Side-chain requirements for a nanobody against Sm D2

An exposed β-sheet poses a mixed chemical problem: its nonpolar side chains offer surface to bury, but they lie among charged and polar groups that need new partners once water is displaced. Such a site was examined on small nuclear ribonucleoprotein Sm D2 from Cyperoideae, using a 118-residue nanobody. All structures and binding effects were computed and would need experimental confirmation.

Target sequence: MEDDTNTKKEEEEFSTGPLSVLMMSVKNNTQVLINCRNNKKLLGRVRAFDRHCNMVLENVREMWTEVPKTGKGKKKALPVNKDRFISKMFLRGDSVIIVLRNPK

Starting nanobody: QVQLVESGGGLVQAGGSLRLSCVVSGSILNIIQMGWYRQAPGKQRELVAAIGRDGYTAYVDSVKGRFTISKDNAKKTVYLQMNSLKPEDTADYFCNLIRGRGRVEEVWGQGTQVTVSS

Residues were numbered sequentially along each chain, without an antibody scheme. In the starting model, the binder's CDR1, CDR2 and framework Leu47 covered a nonpolar patch formed by target Leu33, Ile97, Ile98 and Leu100. CDR3 lay against target Lys41, Met63, Thr65, Asn81 and Asp83. All mutations were in the binder, and each mutant was built on and compared with the baseline, the best design up to that point.

1. Relative to the starting design, p.Asn30Ser/p.Val104Ile left predicted binding essentially unchanged. Neither side chain at CDR1 position 30 engaged the target consistently. In CDR3, the longer Ile104 kept valine's contact with target Met63 and also reached target Leu43, but the pair brought no net benefit and was not retained.

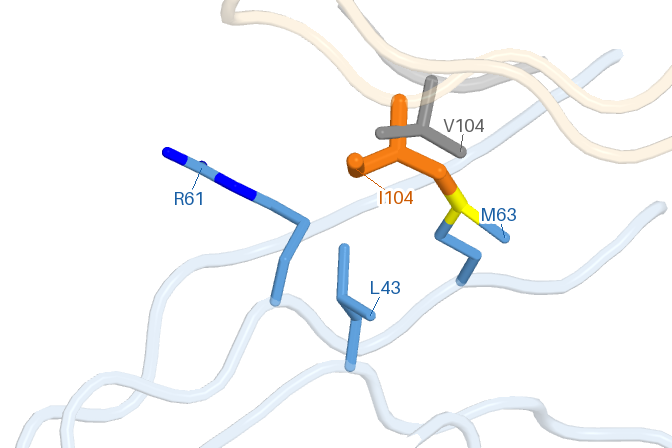
The p.Val104Ile mutation beside target Leu43, Arg61 and Met63, with the old side chain gray, the new one orange and target residues blue. Each close-up shows one of several predicted models, with close polar atoms joined by dashes; the description keeps to bonds found in a majority of the models.

2. In terms of binding, p.Gln33Thr/p.Tyr56Glu was predicted to be inferior to the baseline. In CDR1, Gln33 had hydrogen-bonded to target Asn35 and touched target Leu33 and Leu100, while Tyr56 of CDR2 had rested against target Leu100 and Arg101. The mutant could not be placed reliably. Threonine may have been too short to reach the asparagine, or glutamate poorly suited to a partly nonpolar surface.

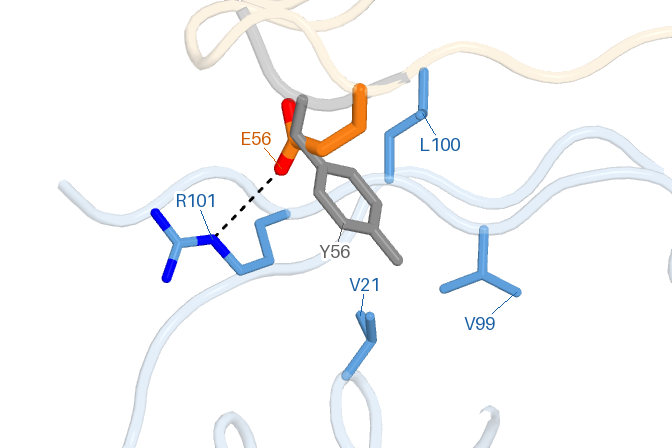
The p.Tyr56Glu mutation with target Val21, Val99, Leu100 and Arg101.

3. For p.Gly52Ala/p.Ala58Tyr, modelled binding improved. Both positions lay in CDR2. Gly52 had only grazed target Leu100, whereas the alanine methyl group sat against it, and Tyr58 extended alanine's contact with target Ile98 to the neighbouring Ile97. The binder shifted, gaining hydrogen bonds to target Asn81 and Asn102 while its Leu47 left target Asn35 and Ile98. Fuller coverage of the nonpolar patch plausibly explained the gain, although the two contributions could not be separated. This mutant became the baseline.

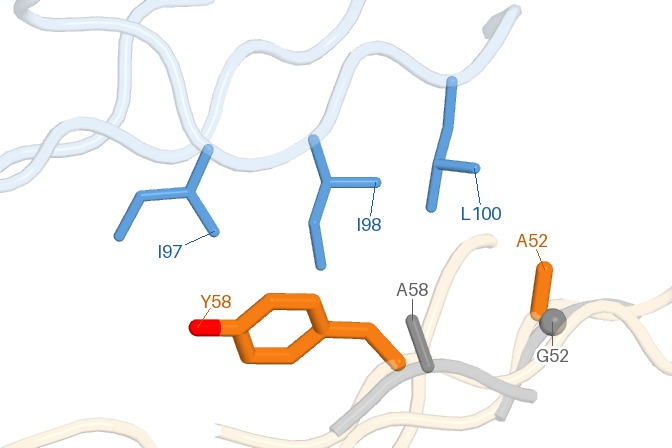
The p.Ala58Tyr and p.Gly52Ala mutations with target Ile97, Ile98 and Leu100, the old binder laid onto the new pose.

4. The computed verdict on p.Ile98Leu was an improved binder. This CDR3 residue met target Leu33 and Lys41 before and after. Elsewhere, binder Val104 gained contact with target Met63 and binder Glu106 a hydrogen bond to target Thr65, while the recently acquired bonds to target Asn81 and Asn102 disappeared. Moving the side-chain branch one carbon outward may have let the loop settle more favourably. Leu98 was carried forward.

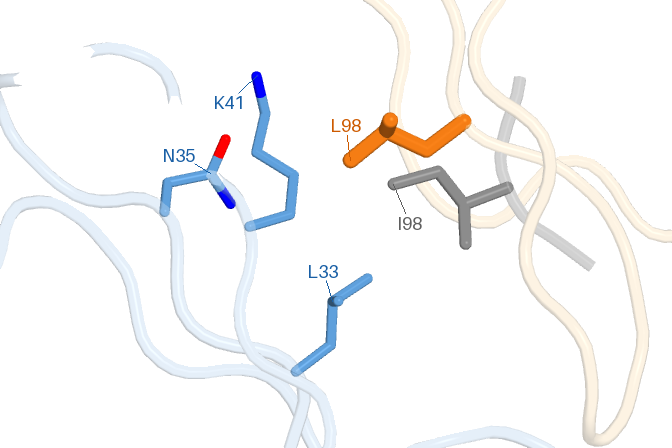
The p.Ile98Leu mutation with target Leu33, Asn35 and Lys41.

5. With p.Ile32Phe/p.Leu98Ile, predicted binding deteriorated sharply. In CDR1, Ile32 had touched target Leu33 and Pro103; phenylalanine also reached target Leu100, Arg101 and Asn102. Position 98 kept its partners, but the binder moved and its Glu106 lost the bond to target Thr65. The ring may have displaced the binder, compounding the loss of leucine. Broader contact at one position was no guarantee of a better interface.

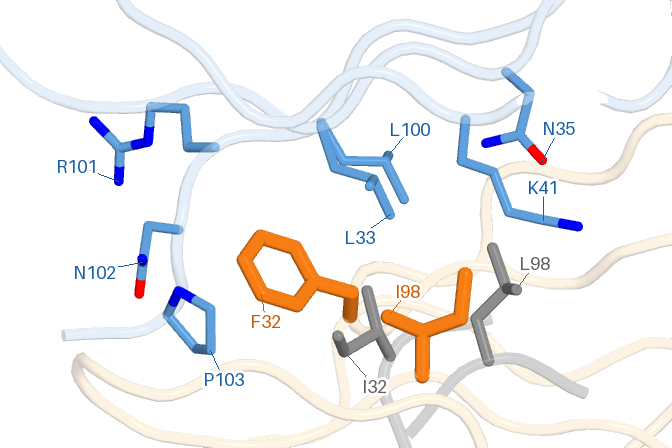
The p.Ile32Phe and p.Leu98Ile mutations with target Leu33, Asn35, Lys41 and Leu100 to Pro103.

6. The p.Gln33His/p.Arg101His mutant was expected to bind far less well than the baseline. Gln33 had bonded to target Asn35, and binder Arg101 in CDR3 had lain against target Lys104. No dependable arrangement emerged with the histidines. An imidazole can form hydrogen bonds, but its shorter, stiffer geometry may not have reproduced the reach of either original residue.

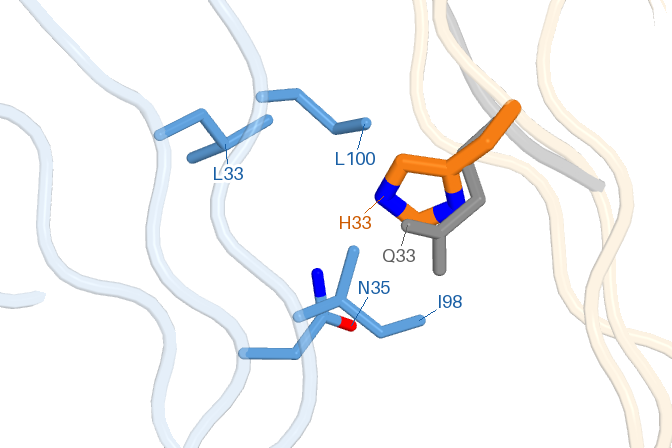
The p.Gln33His mutation with target Leu33, Asn35, Ile98 and Leu100, the mutant laid onto the earlier pose.

7. For p.Tyr58Val/p.Leu98Ile, computed binding fell steeply. Tyr58 had spanned target Ile97 and Ile98, and binder Leu98 had met target Leu33 and Lys41; the mutant's position on the target was uncertain. Valine, although nonpolar, probably covered less than the ring, and the accompanying reversion undid a change already predicted to help.

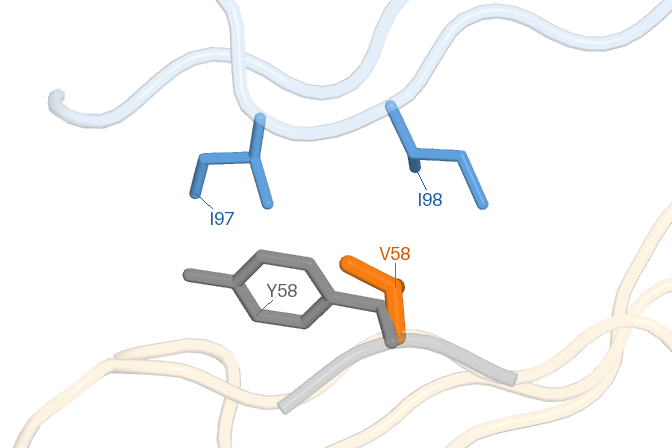
The p.Tyr58Val mutation with target Ile97 and Ile98.

8. The prediction for p.Gly102Phe was a severely impaired binder. This CDR3 glycine had been in marginal contact with target Leu43 and Asn102, and phenylalanine found no persistent partner. So small a change in contacts did not explain the result. The loop may have required a backbone conformation unfavourable to phenylalanine, or had no room for its ring.

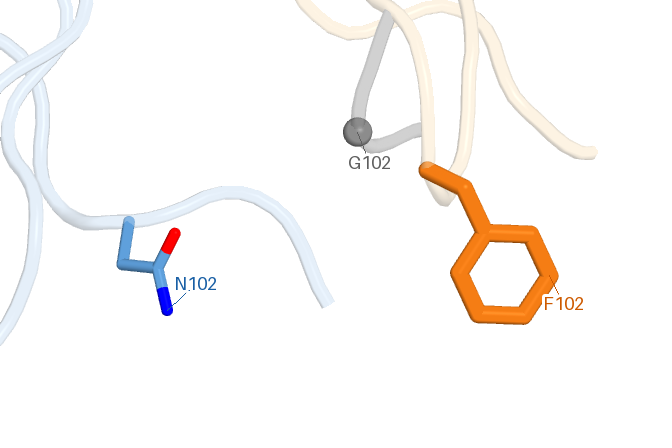
The p.Gly102Phe mutation near target Asn102.

9. Relative to the baseline, p.Gln33Asn/p.Leu98Ile greatly weakened predicted binding. No reliable complex was obtained. Asparagine preserved the amide of Gln33 but was one methylene shorter, which may have put target Asn35 and Leu100 out of reach. The reversion beside target Leu33 and Lys41 probably contributed as well.

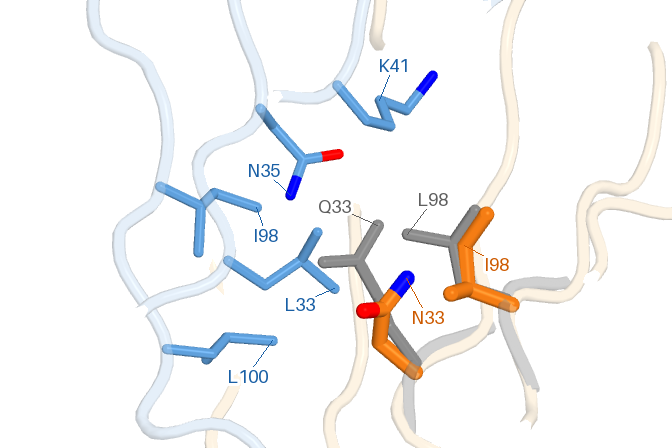
The p.Leu98Ile and p.Gln33Asn mutations with target Leu33, Asn35, Lys41, Ile98 and Leu100, the mutant laid onto the earlier pose.

10. In the model, p.Gln33Met/p.Tyr58Phe was far inferior to the baseline. Its placement was unresolved. Methionine roughly matched glutamine in length but lacked the amide that had bonded to target Asn35. Phenylalanine retained the ring that had covered target Ile97 and Ile98, and no hydrogen bond had been seen for the tyrosine hydroxyl, so position 33 was the likelier cause.

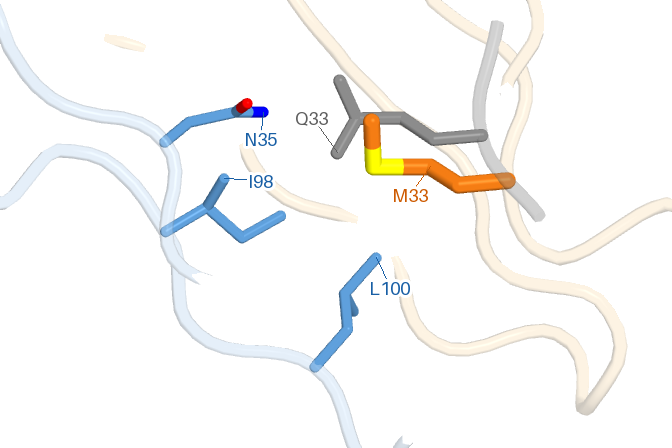
The p.Gln33Met mutation with target Asn35, Ile98 and Leu100.

11. For p.Ile32Val/p.Gln33Glu, binding was predicted to deteriorate greatly. Again the binder had no well-defined position. Valine shortened the side chain that had met target Leu33 and Pro103. Glutamate kept the shape of glutamine but could no longer donate a hydrogen bond to target Asn35, and burying its charge beside target Leu100 may have been costly.

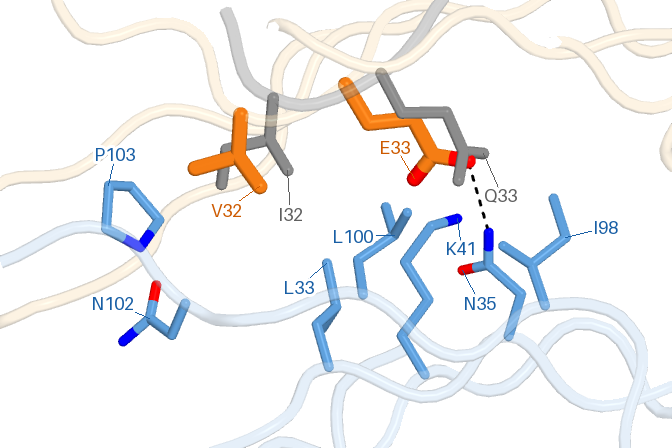
The p.Gln33Glu and p.Ile32Val mutations with target Leu33, Asn35, Lys41, Ile98, Leu100, Asn102 and Pro103.

12. The computed verdict on p.Tyr58Trp/p.Gly102Asn was a roughly equivalent binder. Tryptophan covered target Ile97 and Ile98 as tyrosine had. The new asparagine merely brushed target Leu43, and binder Arg101 regained a backbone hydrogen bond to target Asn102. Glycine was therefore not indispensable at position 102, perhaps because asparagine also tolerates unusual backbone angles. The baseline was kept.

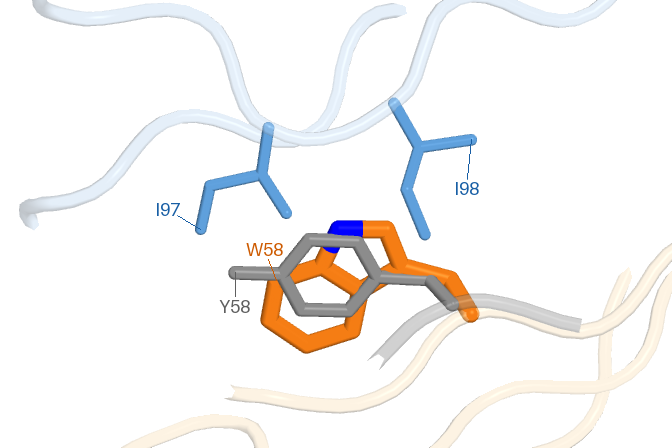
The p.Tyr58Trp mutation with target Ile97 and Ile98.

13. With p.Gln33Phe/p.Glu106Leu, modelled binding declined drastically. Gln33 had bonded to target Asn35, while Glu106 in CDR3 had formed a salt bridge with target Lys41, a hydrogen bond to target Thr65 and a backbone bond to target Asn81. No credible pose remained. Neither replacement could supply the polar side-chain interactions, and either loss might have sufficed.

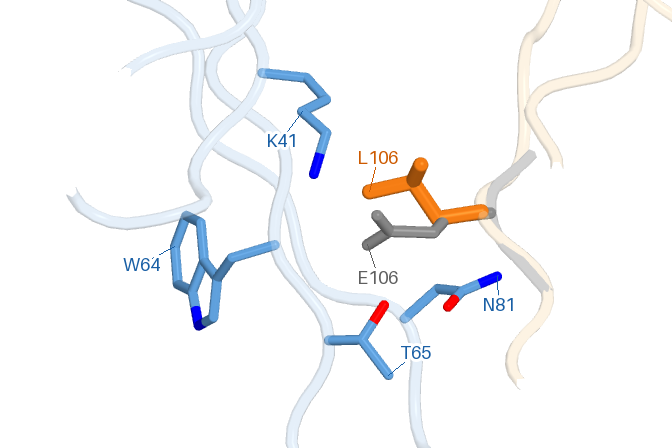
The p.Glu106Leu mutation with target Lys41, Trp64, Thr65 and Asn81, the mutant laid onto the earlier pose.

14. The p.Gly100Leu/p.Val104Ile mutant was predicted to be superior to the baseline. In CDR3, Gly100 had lacked a stable partner, and leucine made only slight contact with target Leu43 and Asn102. Ile104 added target Leu33 and Lys41 to valine's contacts with target Leu43 and Met63. Since isoleucine had brought no net gain in mutant 1, any benefit presumably depended on the new leucine or the intervening changes. Both mutations were adopted.

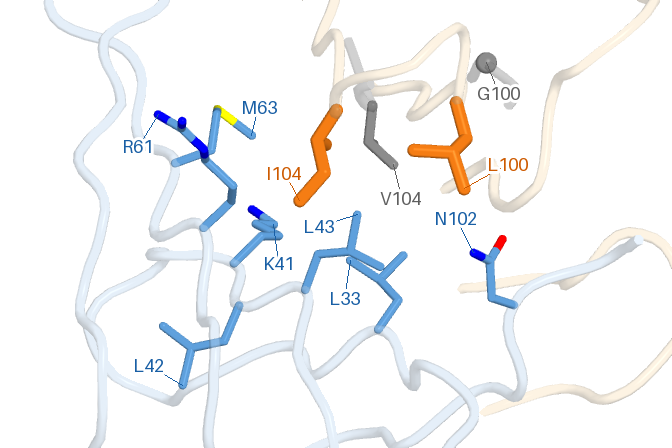
The p.Val104Ile and p.Gly100Leu mutations with target Leu33, Lys41, Leu42, Leu43, Arg61, Met63 and Asn102.

15. For p.Ala50Val/p.Ile104Trp, expected binding worsened considerably. Ala50 in CDR2 had skimmed target Ile98, and Ile104 had nestled among target Leu33, Lys41, Leu43 and Met63. The mutant could not be positioned with confidence. An indole may have been too bulky for a site that accommodated valine and isoleucine, although crowding at position 50 was also possible.

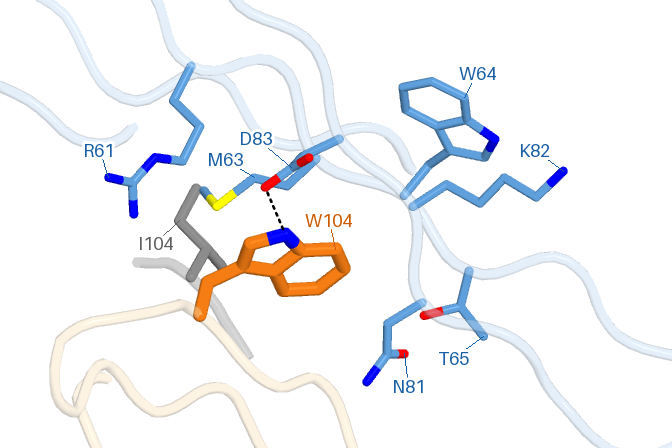
The p.Ile104Trp mutation with target Arg61, Met63, Trp64, Thr65, Asn81, Lys82 and Asp83.

16. The prediction for p.Arg99Ile/p.Arg103Lys was an improved binder. CDR3 position 99 had no lasting target contact in either form. Lys103 gave up arginine's salt bridge with target Asp83 and lay against the like-charged target Arg61, an exchange that did not itself explain a gain. However, binder Ile104 now hydrogen-bonded through the backbone to target Arg61, binder Arg53 bonded to the backbone of target Lys104, and binder Tyr56 met target Ile98. These adjustments may have outweighed the electrostatic cost and the lost contact between binder Ile32 and target Leu33. The mutant became the baseline.

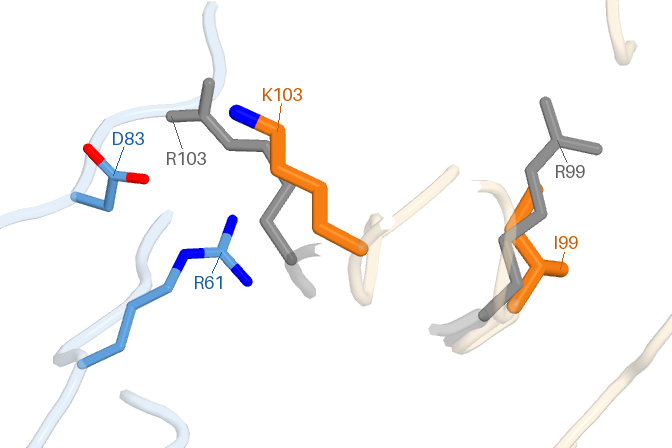
The p.Arg103Lys and p.Arg99Ile mutations with target Arg61 and Asp83.

17. Relative to this baseline, p.Asn30Ser/p.Tyr56Gly left computed binding about the same. Serine lost the hydrogen bond from Asn30 to the backbone of target Lys104, glycine lost the ring's contact with target Ile98, and binder Ala52 parted from target Leu100. These contacts were apparently dispensable, which also suggested that loss of the tyrosine ring alone might not explain mutant 2. Neither mutation was kept.

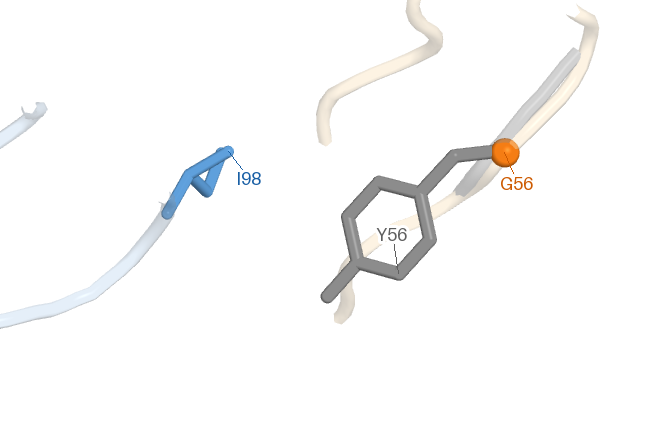
The p.Tyr56Gly mutation beside target Ile98.

18. In terms of binding, p.Leu98Gly/p.Ile104Val was predicted to be much inferior. Glycine abandoned leucine's contact with target Lys41. Valine retained target Leu33 and Met63 but lost target Leu43, Pro103 and the backbone bond to Arg61. Binder Tyr37, Leu47 and Arg53 also lost contacts, suggesting that removing nonpolar bulk from CDR3 loosened the wider interface.

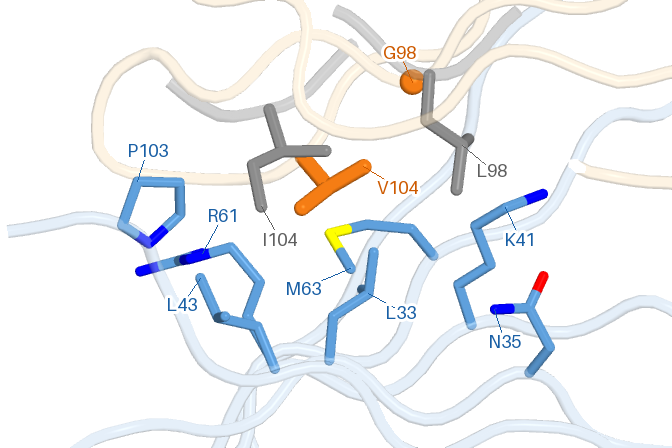
The p.Ile104Val and p.Leu98Gly mutations with target Leu33, Asn35, Lys41, Leu43, Arg61, Met63 and Pro103.

19. For p.Arg53Lys/p.Glu106Asp, modelled binding deteriorated. In CDR2, lysine only grazed target Lys104, whose backbone arginine had hydrogen-bonded. Aspartate preserved the salt bridge with target Lys41 and the backbone bond to target Asn81, but lost the bond to target Thr65. Contacts of binder Tyr37, Leu47 and Ile104 were also lost. Both charges were conserved, so reach and hydrogen-bond geometry probably mattered.

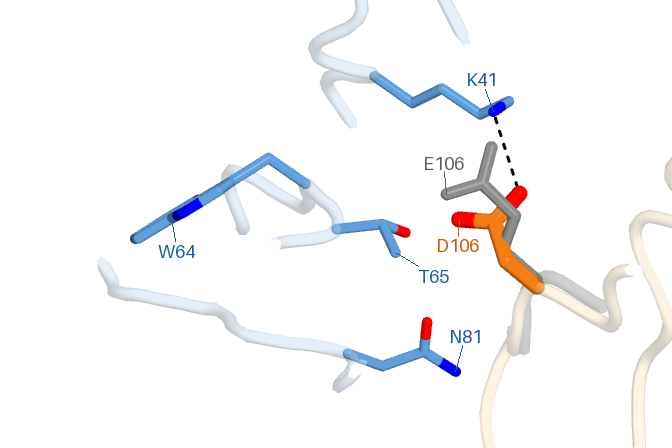
The p.Glu106Asp mutation with target Lys41, Trp64, Thr65 and Asn81.

The best design overall was mutant 16, which carried p.Gly52Ala/p.Ala58Tyr/p.Ile98Leu/p.Arg99Ile/p.Gly100Leu/p.Arg103Lys/p.Val104Ile. It was predicted to bind far better than the starting nanobody, through a confidently modelled interface.

Final sequence: QVQLVESGGGLVQAGGSLRLSCVVSGSILNIIQMGWYRQAPGKQRELVAAIARDGYTYYVDSVKGRFTISKDNAKKTVYLQMNSLKPEDTADYFCNLLILRGKIEEVWGQGTQVTVSS

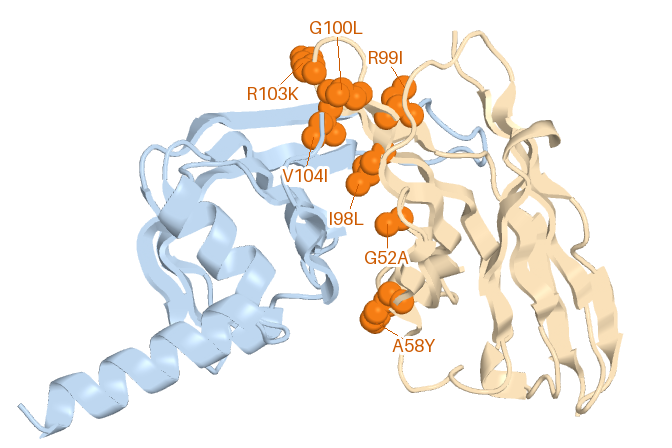
The final complex, with the target pale blue, the binder pale orange and side chains that differ from the start as orange spheres.

The predictions favoured a binder that combined fitted nonpolar side chains with polar groups of the appropriate length. They favoured an aromatic residue, tyrosine or tryptophan, at binder position 58 over target Ile97 and Ile98; leucine at 98 against target Lys41; and isoleucine at 104 among target Leu33, Leu43 and Met63. Glutamine at 33 supplied the bond to target Asn35, and every replacement was predicted to bind worse, although each came with a second mutation. Glutamate at 106 served both target Lys41 and Thr65, while framework Tyr37 and Arg45 hydrogen-bonded to target Lys41 and Asn39, respectively. Binder Ala52, Ile99, Leu100 and Lys103 arrived in favourable pairs without being tested alone, and positions 30 and 56 appeared permissive.

The predictions disfavoured phenylalanine at binder position 102 and, less certainly because the mutations were paired, large rings at 32 or 104, smaller residues at 58 or 98, and shortened polar side chains at 33, 53 or 106.